# Designing a minibinder for NADH-quinone oxidoreductase

The target is NADH-quinone oxidoreductase from Negativicutes, or possibly one domain of it.

Target sequence: MSRKYLNKVLLGKIENIFKDSVEFIGEEDSPAILTDAKHLLDVLTYLKKEPAIWLNMLSNETAVDYPEYYEMVYHLYSQMVGHTVVVKVRLPKENPVVPSITKIWQSADFQEREIYDLMGIIFEGHSNLKRILLPDDFEGHPLQKNFKALKRETGC

Starting binder: EDLSDPEFDPDDPNTVLIVEVDSDNNLSARIGTFEDVFPEDPTLIHRKIYRFRDRDGNLREVTRSTFEYEEDGNFYLRYVYQRRRLN

Folding the sequences together gives this model.
């Protein structure tokens, strides 16, 4: 059956520990936890290891190309406790770099390669960050919004 | 220190990349076929579809399907990557 969202008591505990390193955004009954690249690993490690939270599975990792930034989205759930939460990080488009979370959840390995391959986000500390979906000689990252602009500037 | 990826031809629409994570967070990857995509009772969690043109002008599509399974009280996730050239 569907899993419940992380409850308000536990969200409050996260807020008290990380203070202004996290912000709750979105829907009131299922807010995403917004953090930044330099606090991401600390936040996620706490979420995995805290016994009452125990988010032992990463079910989805993806990126969204907004006009002003890229947004990383991490969908986490606890198989044992039965709850879920969403974590987000916003990255500057001129330097889209975020720590790899593969040391926390191995399922991130191929999802980070997918995102690198198609969108061009760099995952620091990933042991094998190379294309997996597109040919090795493919130029650029086709899901970046500026991909078409690069073709117009270089191609005739 | 894990192995290199399963080698698959990005232009071969008859192969898929299957990535699995078990309840102990162990990762495996293999090359499969379209028939491997539909296990008997999968729960589809999410599907992403990406479309773009390559530098030769061919329209390409990449799909990632994410399934959750329960088997003997254990949960695992399966990600299936499919690629197609659309003409």
């Amino acid at each position: 059956m569907s899993r419940k969202y992380l409850n308000k008591v536990l969200l409050g505990k996260i807020e008290n520990i990380f203070k202004d390193s996290v912000e709750f955004i979105g829907e009131e009954d299922s807010p995403a936890i917004l953090t930044d690249a330099k606090h991401l690993l600390d936040v996620l490690t706490y979420l995995k290891k805290e016994p009452a939270i125990w988010l032992n599975m990463l079910s989805n990792e993806t990126a969204v190309d907004y006009p002003e930034y890229y947004e990383m989205v991490y969908h986490l759930y606890s198989q044992m406790v039965g709850h879920t939460v969403v974590v987000k990080v916003r990255l500057p488009k001129e330097n889209p770099v975020v720590p790899s979370i593969t040391k926390i959840w191995q399922s991130a390995d191929f999802q980070e390669r997918e995102i690198y391959d198609l969108m061009g986000i760099i995952f620091e500390g990933h042991s094998n960050l190379k294309r997996i979906l597109l040919p090795d000689d493919f130029e650029g990252h086709p899901l970046q919004k500026n991909f078409k602009a690069l073709k117009r500037e270089t191609g005739c | 220190e894990d192995l290199s990826d399963p080698e698959f031809d990005p232009d071969d629409p008859n192969t898929v990349l299957i990535v699995e994570v078990d309840s102990d967070n162990n990762l495996s990857a293999r090359i499969g076929t379209f028939e491997d995509v539909f296990p008997e009772d999968p729960t589809l969690i999410h599907r992403k579809i990406y479309r773009f043109r390559d530098r030769d002008g061919n329209l390409r599509e990449v799909t990632r399907s994410t399934f959750e399974y329960e088997e003997d009280g254990n949960f695992y996730l399966r990600y299936v990557y499919q690629r197609r050239r659309l003409n």

All structures and binding outcomes here are computed predictions, not measurements.

## Variant 1

Problem: Binder loop residue Phe8 rests on target Leu133, while strand residue Asp22 grazes target Met57. Is Phe8 to Ile with Asp22 to Phe bad news for binding?

Solution: Yes, the prediction is worse, so the starting design remains the parent sequence. Ile8 only brushes target Ile132 and Leu133, and Phe22 still hardly reaches Met57. Packing seems to be lost without compensation.

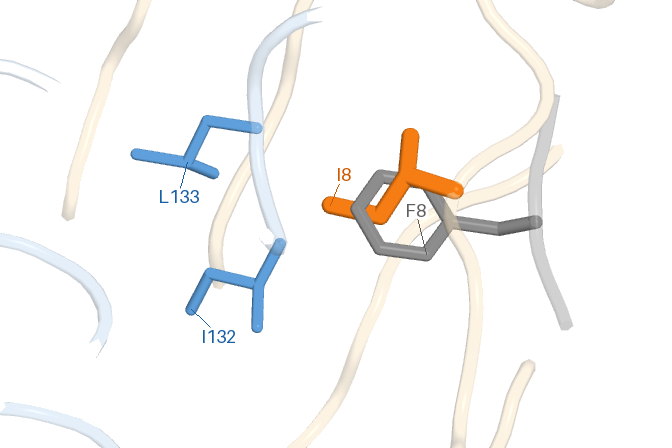
Phe8 to Ile near target Ile132 and Leu133, with the old side chain gray, the new one orange and target residues blue. Throughout, dashed lines are the polar contacts of just the one model drawn; some don't hold up in repeat predictions, and the text doesn't count them.

## Variant 2

Problem: On the binder's fifth strand, Tyr79 lies against target Ser107 and Gln111, hydrogen-bonding to Gln111 and the Leu58 backbone. Is Tyr79 to Phe a gain-of-affinity mutation?

Solution: Yes, predicted affinity improves, and this becomes the parent sequence. Phe79 keeps the packing without the hydrogen bonds, and binder Phe75 gains target Met57 and Tyr77. The hydroxyl may not repay the cost of shedding its water.

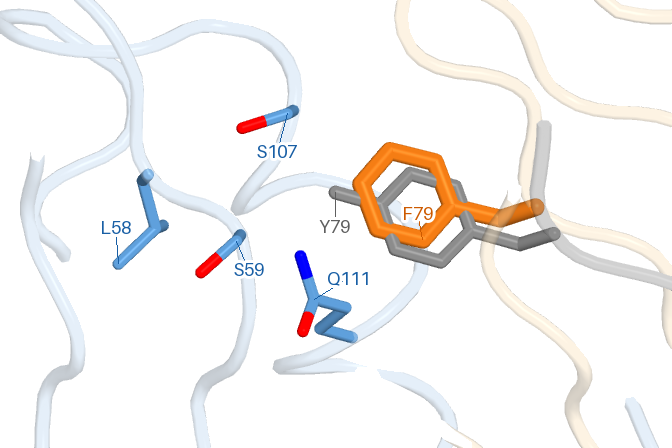
Tyr79 to Phe, with target Leu58, Ser59, Ser107 and Gln111.

## Variant 3

Problem: Neither Pro39, in a binder loop, nor Arg60, on the fourth strand, steadily touches the target. Evaluate the effect of Pro39 to Arg with Arg60 to Trp on affinity.

Solution: Computed affinity increases, and both mutations are carried forward. Arg39 makes no lasting contact, whereas Trp60 covers target Leu134 and Pro135. A broad ring on this nonpolar patch is a plausible cause, though neither mutation is tested alone.

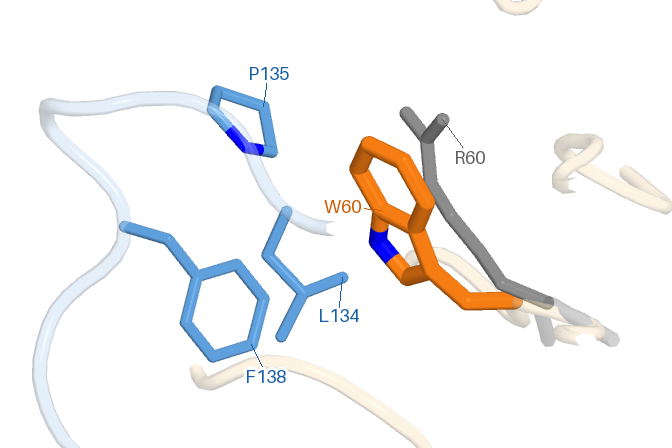
Arg60 to Trp, with target Leu134, Pro135 and Phe138.

## Variant 4

Problem: Binder loop residue Pro6 touches target Phe110, and second-strand Leu27 touches both Gln106 and Phe110. Rate Pro6 to Leu with Leu27 to Thr as positive, negative or null for affinity.

Solution: Negative, by prediction. Leu6 only skims Phe110, and Thr27 retains just Gln106, which binder Asn25 releases. Poorer coverage of the target's aromatic ring probably contributes.

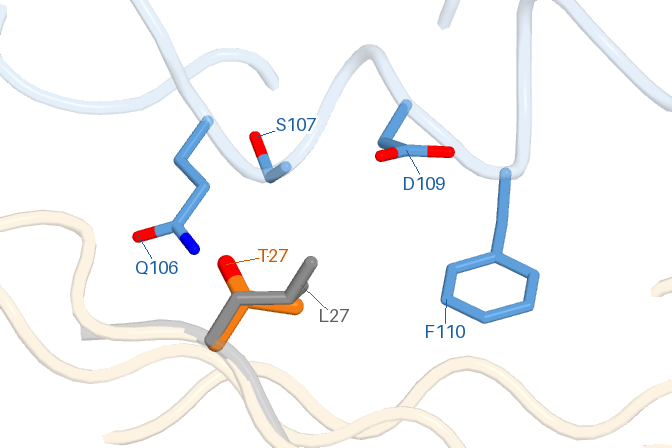
Leu27 to Thr, with target Gln106, Ser107, Asp109 and Phe110.

## Variant 5

Problem: Binder Phe79 now sits against target Ser59, Ser107 and Gln111. Should I expect Phe79 to Leu to leave binding intact, or change it?

Solution: Expect a change for the worse. Leu79 reaches only Gln111, and binder Phe75 loses target Met57 and Tyr77. Since Phe outperforms both Tyr and Leu, this site seems to suit a ring without a hydroxyl.

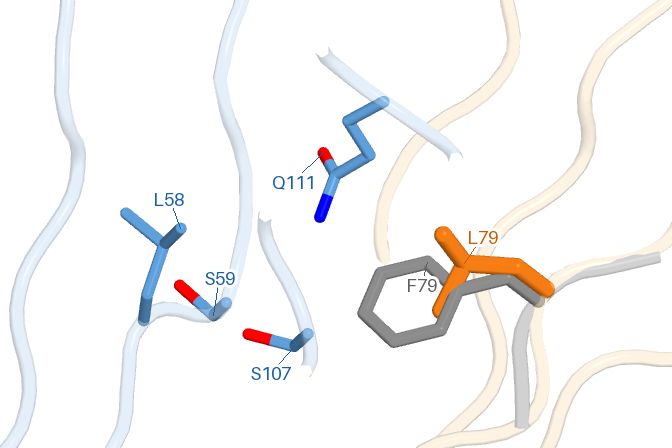
Phe79 to Leu, with target Leu58, Ser59, Ser107 and Gln111.

## Variant 6

Problem: Binder Leu27 spans target Gln106 and Phe110, and third-strand Asp54 lies against target Phe138. Is Leu27 to Val with Asp54 to Asn bad news for binding?

Solution: Yes, modelled binding weakens. Asn54 keeps its contact, but Val27 trades Phe110 for Ser107, and binder Asn25 again releases Gln106. Valine may be too short, although the lost charge at position 54 could also matter.

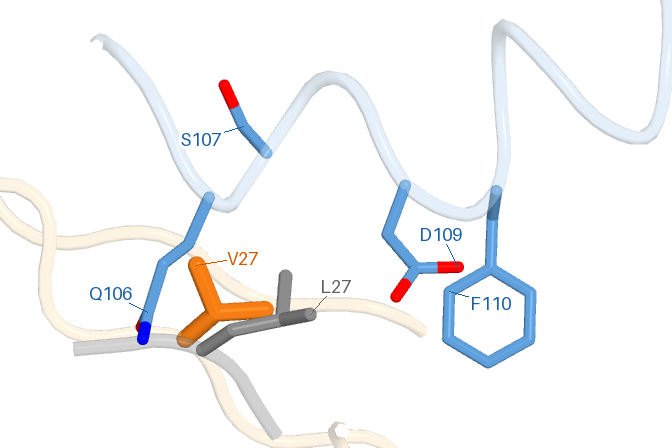
Leu27 to Val, with target Gln106, Ser107, Asp109 and Phe110.

## Variant 7

Problem: Tyr81, on the binder's fifth strand, hydrogen-bonds to target Glu114 and packs against it and Leu133. Is Tyr81 to Gln a gain-of-affinity mutation?

Solution: No, predicted affinity falls sharply. Gln81 preserves the hydrogen bond but none of the packing. The binder shifts, and its Tyr50 loses its bond to Glu114, suggesting that the ring helps seat the wider interface.

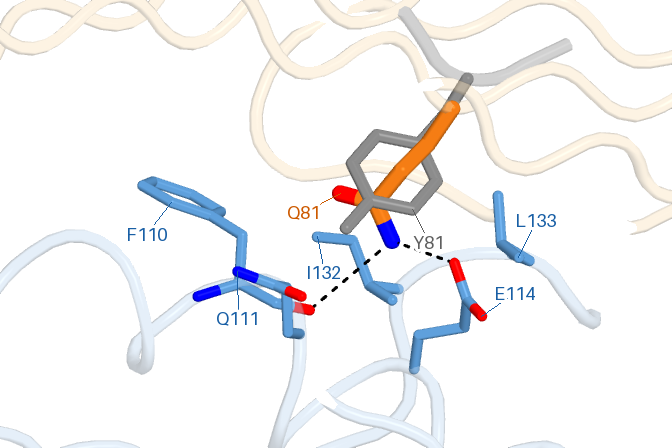
Tyr81 to Gln, with target Phe110, Gln111, Glu114, Ile132 and Leu133.

## Variant 8

Problem: The binder's terminal Glu1 has no steady target partner, while fifth-strand Phe75 rests on target Met57, Tyr77 and Gln79. Evaluate the effect of Glu1 to Lys with Phe75 to Tyr on affinity.

Solution: Predicted affinity increases, and both mutations join the parent sequence. Tyr75 keeps its packing and adds a hydrogen bond to target Tyr77. Lys1 stays free, but binder Asp2 gains a salt bridge to target Arg113, and binder Leu3 pairs backbones with target Ile132. Either region could supply the benefit.

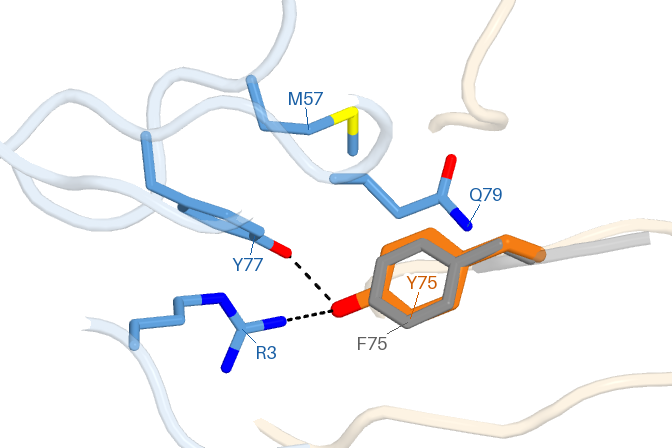
Phe75 to Tyr, with target Arg3, Met57, Tyr77 and Gln79.

## Variant 9

Problem: Binder Asp2 pairs with target Arg113 and touches Ile132, while fifth-strand Arg83 hydrogen-bonds to the target's Leu133 backbone. Rate Asp2 to Arg with Arg83 to Tyr as positive, negative or null.

Solution: Negative, in the model. Arg2 switches its salt bridge to target Asp136, and Tyr83 exchanges the backbone bond for contact with Leu134. Binder Ser4 also lets go of target Arg131, so the rearranged N-terminal loop may fit less well.

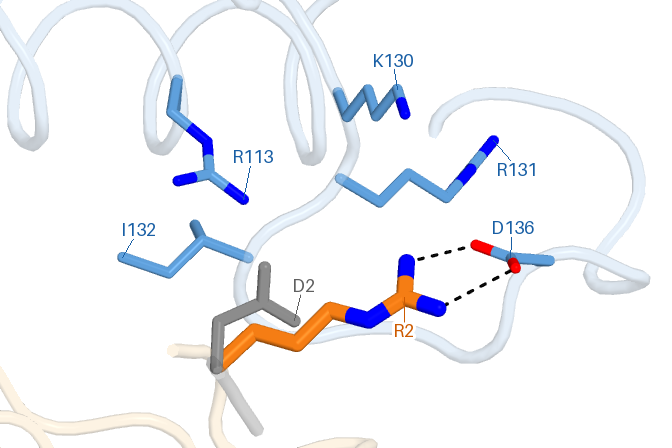
Asp2 to Arg, with target Arg113, Lys130, Arg131, Ile132 and Asp136.

## Variant 10

Problem: Phe52, on the binder's third strand, nestles among target Leu118, Leu134, Phe138 and Pro142. Should I expect Phe52 to Trp to preserve binding, or change it?

Solution: The predicted change is for the worse. Trp52 retains only Leu134 and Pro142, and binder Trp60 loses Leu134. The larger ring probably fits this hydrophobic pocket poorly.

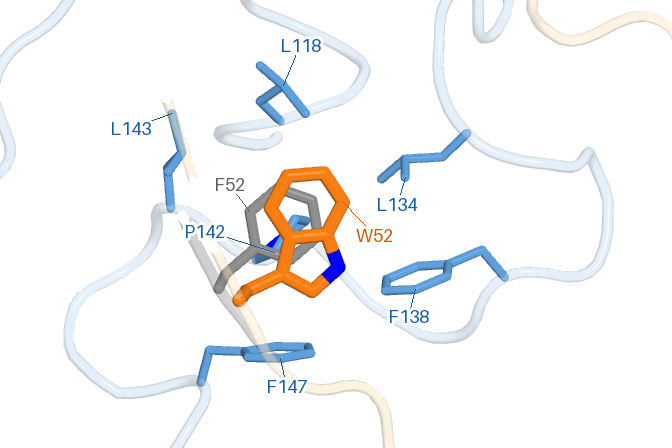
Phe52 to Trp, with target Leu118, Leu134, Phe138, Pro142, Leu143 and Phe147.

## Variant 11

Problem: Ala29, on the binder's second strand, touches target Phe110. Is Ala29 to Gly bad news for binding?

Solution: Yes, computed binding is weaker. Gly29 has no steady target contact. Removing the methyl likely leaves a gap beside Phe110, and glycine may also loosen the strand.

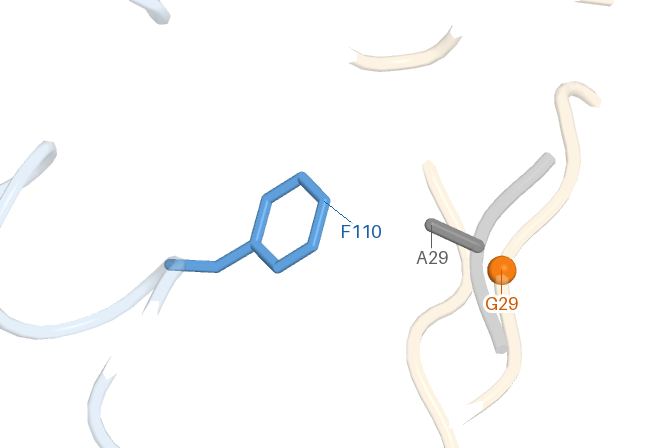
Ala29 to Gly, with target Phe110.

## Variant 12

Problem: Second-strand binder Asn25 hydrogen-bonds to the backbone of target Ile104 and Gln106 and touches Trp105. Third-strand Tyr50 bonds to target Glu114 and packs against Leu118 and Leu143. Is Asn25 to Ser with Tyr50 to Glu a gain-of-affinity pair?

Solution: No, it greatly reduces predicted affinity. Ser25 keeps only a bond from its own backbone to Gln106, and Glu50 keeps only Leu143. Both sites lose contacts, and an acid probably sits badly near Glu114 and the leucines.

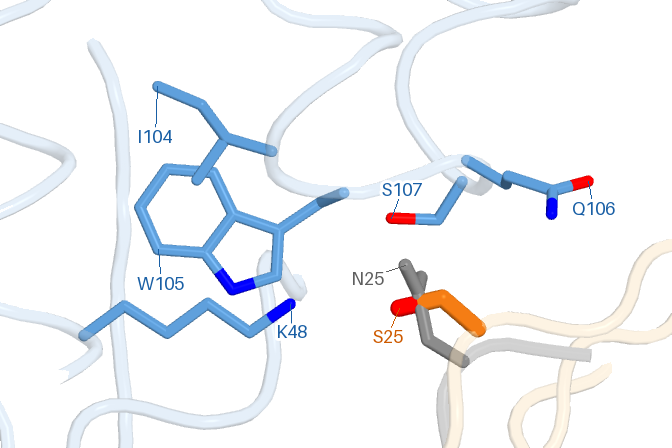
Asn25 to Ser, with target Lys48, Ile104, Trp105, Gln106 and Ser107.

## Variant 13

Problem: Binder Asn25 grips the target's Ile104 to Gln106 segment, and fourth-strand Glu68 forms a salt bridge with target Arg3. Evaluate the effect of Asn25 to Leu with Glu68 to Tyr.

Solution: Modelled affinity decreases. Leu25, like serine, keeps only its backbone bond to Gln106, while Tyr68 moves onto target Met1 and Met57. The new packing apparently cannot replace the lost polar interactions.

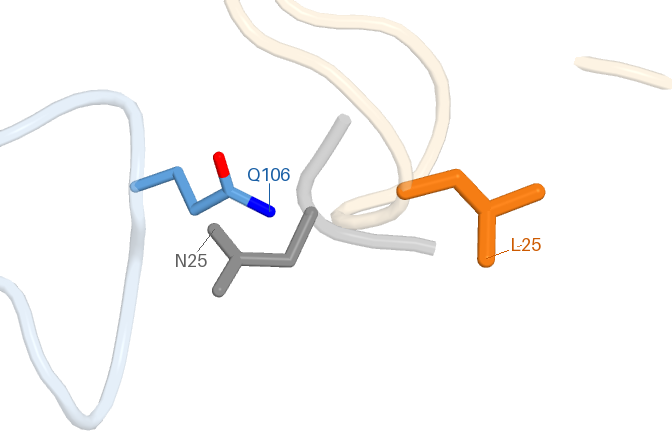
Asn25 to Leu near target Gln106, with the old binder laid onto the new pose.

## Variant 14

Problem: Binder Leu27 contacts target Gln106 and Phe110, and binder Arg83 bonds to the target's Leu133 backbone. Rate Leu27 to Ile with Arg83 to Phe as positive, negative or null.

Solution: Strongly negative, by prediction. Phe83 lies on Leu133 and Leu134 but cannot make the side-chain hydrogen bond. Ile27 misses Phe110, as Thr and Val do, hinting that branching near the backbone is unsuitable. All three come with a second mutation, however, so this remains an inference.

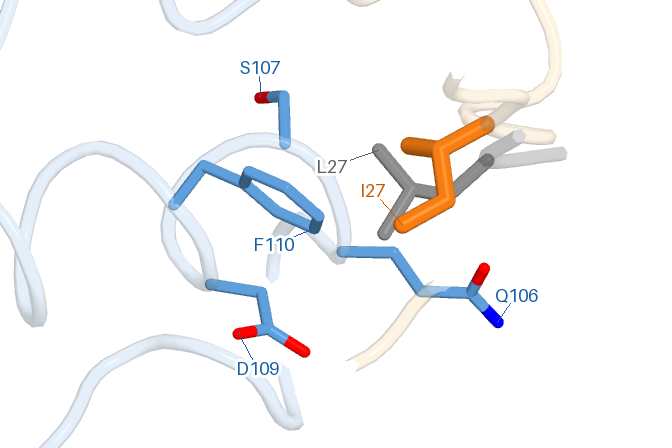
Leu27 to Ile, with target Gln106, Ser107, Asp109 and Phe110.

## Variant 15

Problem: Fourth-strand binder Arg64 forms a salt bridge with target Glu114 and hydrogen bonds with Asn60 and Gln111. Fifth-strand Leu77 touches target Met57, Ser59 and Tyr77. Should I expect Arg64 to Glu with Leu77 to Asn to leave binding intact?

Solution: Expect a large change for the worse. Glu64 places a negative charge beside Glu114, binder Tyr50 loses its bond to that residue, and Asn77 retains only Met57. Repulsion and reduced packing may both contribute.

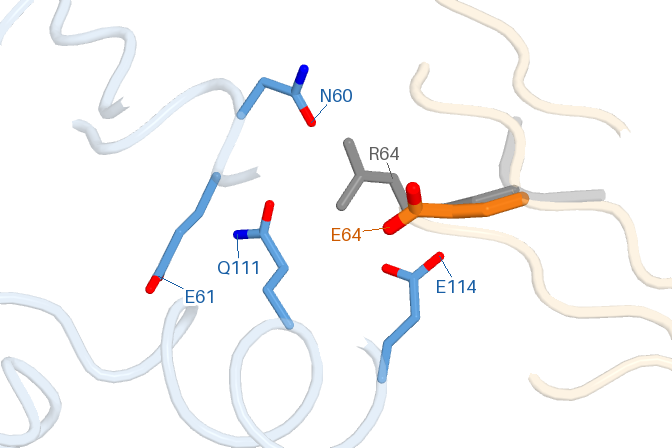
Arg64 to Glu, with target Asn60, Glu61, Gln111 and Glu114.

## Variant 16

Problem: In the binder's loops, Ser23 bonds through its backbone to target Asn56, and Arg55 lies along target Phe147 and Arg152. Is Ser23 to Gly with Arg55 to Glu bad news for binding?

Solution: Yes, predicted binding suffers. Gly23 keeps its bond. Glu55 pairs with target Lys151 but approaches the like-charged Glu139, and binder Asp56 loses its salt bridge to Arg152. These costs, perhaps with glycine's flexibility, seem to outweigh the new pairing.

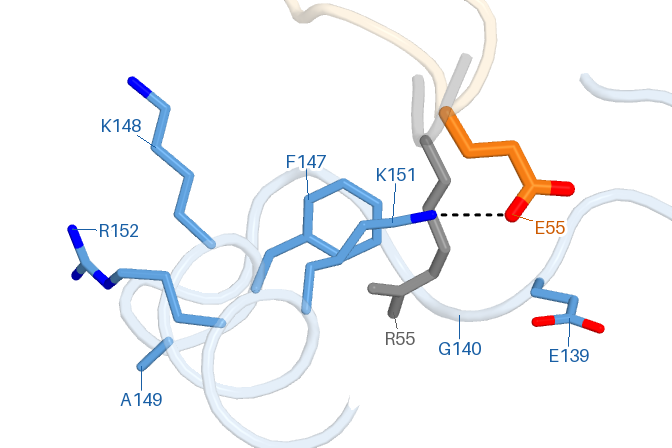
Arg55 to Glu, with target Glu139, Phe147, Lys151 and Arg152 among the residues drawn.

## Variant 17

Problem: Binder loop residue Ser4 packs against target Arg131 and Ile132 and hydrogen-bonds to their backbone, while first-strand Val19 touches target Phe110. Is Ser4 to Tyr with Val19 to Ile a gain-of-affinity pair?

Solution: No, computed affinity drops. Ile19 still touches Phe110, but Tyr4 gives up the backbone bonds and rests on target Pro135. Tyrosine may be too bulky for serine's close approach.

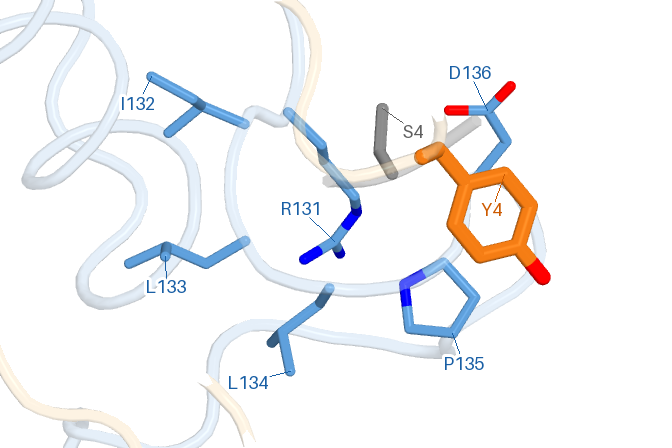
Ser4 to Tyr, with target Arg131 through Asp136.

## The resulting design

Variant 8 is the best overall, predicted to bind far better than the starting design. It carries Glu1 to Lys, Pro39 to Arg, Arg60 to Trp, Phe75 to Tyr and Tyr79 to Phe.

Final binder: KDLSDPEFDPDDPNTVLIVEVDSDNNLSARIGTFEDVFREDPTLIHRKIYRFRDRDGNLWEVTRSTFEYEEDGNYYLRFVYQRRRLN

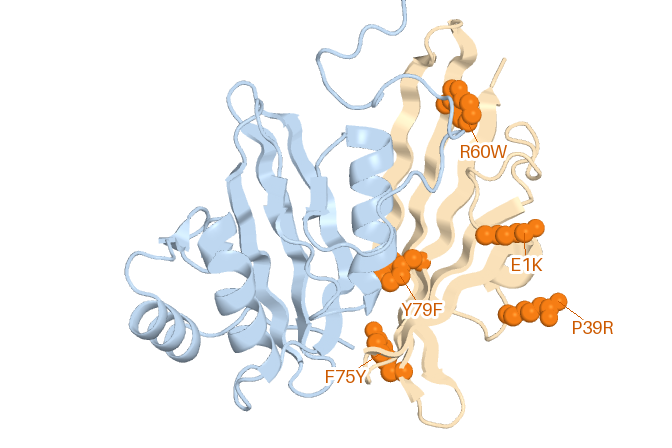
The final complex, with the target pale blue, the binder pale orange and side chains that differ from the start as orange spheres.

## What this target wants

The predictions favor well-fitted hydrophobic surfaces around a polar center. At that center, target Glu114 is met by positive binder residues Lys48 and Arg64 and by the hydroxyls of Tyr50 and Tyr81. Target Phe110 is covered by binder Leu17, Val19, Leu27 and Ala29. The target's Leu134 and Phe138 patch takes binder Phe52, with Trp60 alongside. Binder position 79 favors a plain aromatic ring, while Tyr75 offers a hydroxyl to target Tyr77.

At the edges, the models favor keeping binder Ser4, Asn25 and Arg83 for bonds to the target backbone, and Asp2 and Glu68 for salt bridges to target arginines, though the evidence comes from paired mutations.

The single mutations argue against losing the ring at binder position 79 or 81, enlarging Phe52, or removing the methyl of Ala29. More tentatively, the predictions disfavor acids facing target Glu114 or Glu139, β-branched residues at binder position 27, and trading backbone hydrogen bonds for bulk.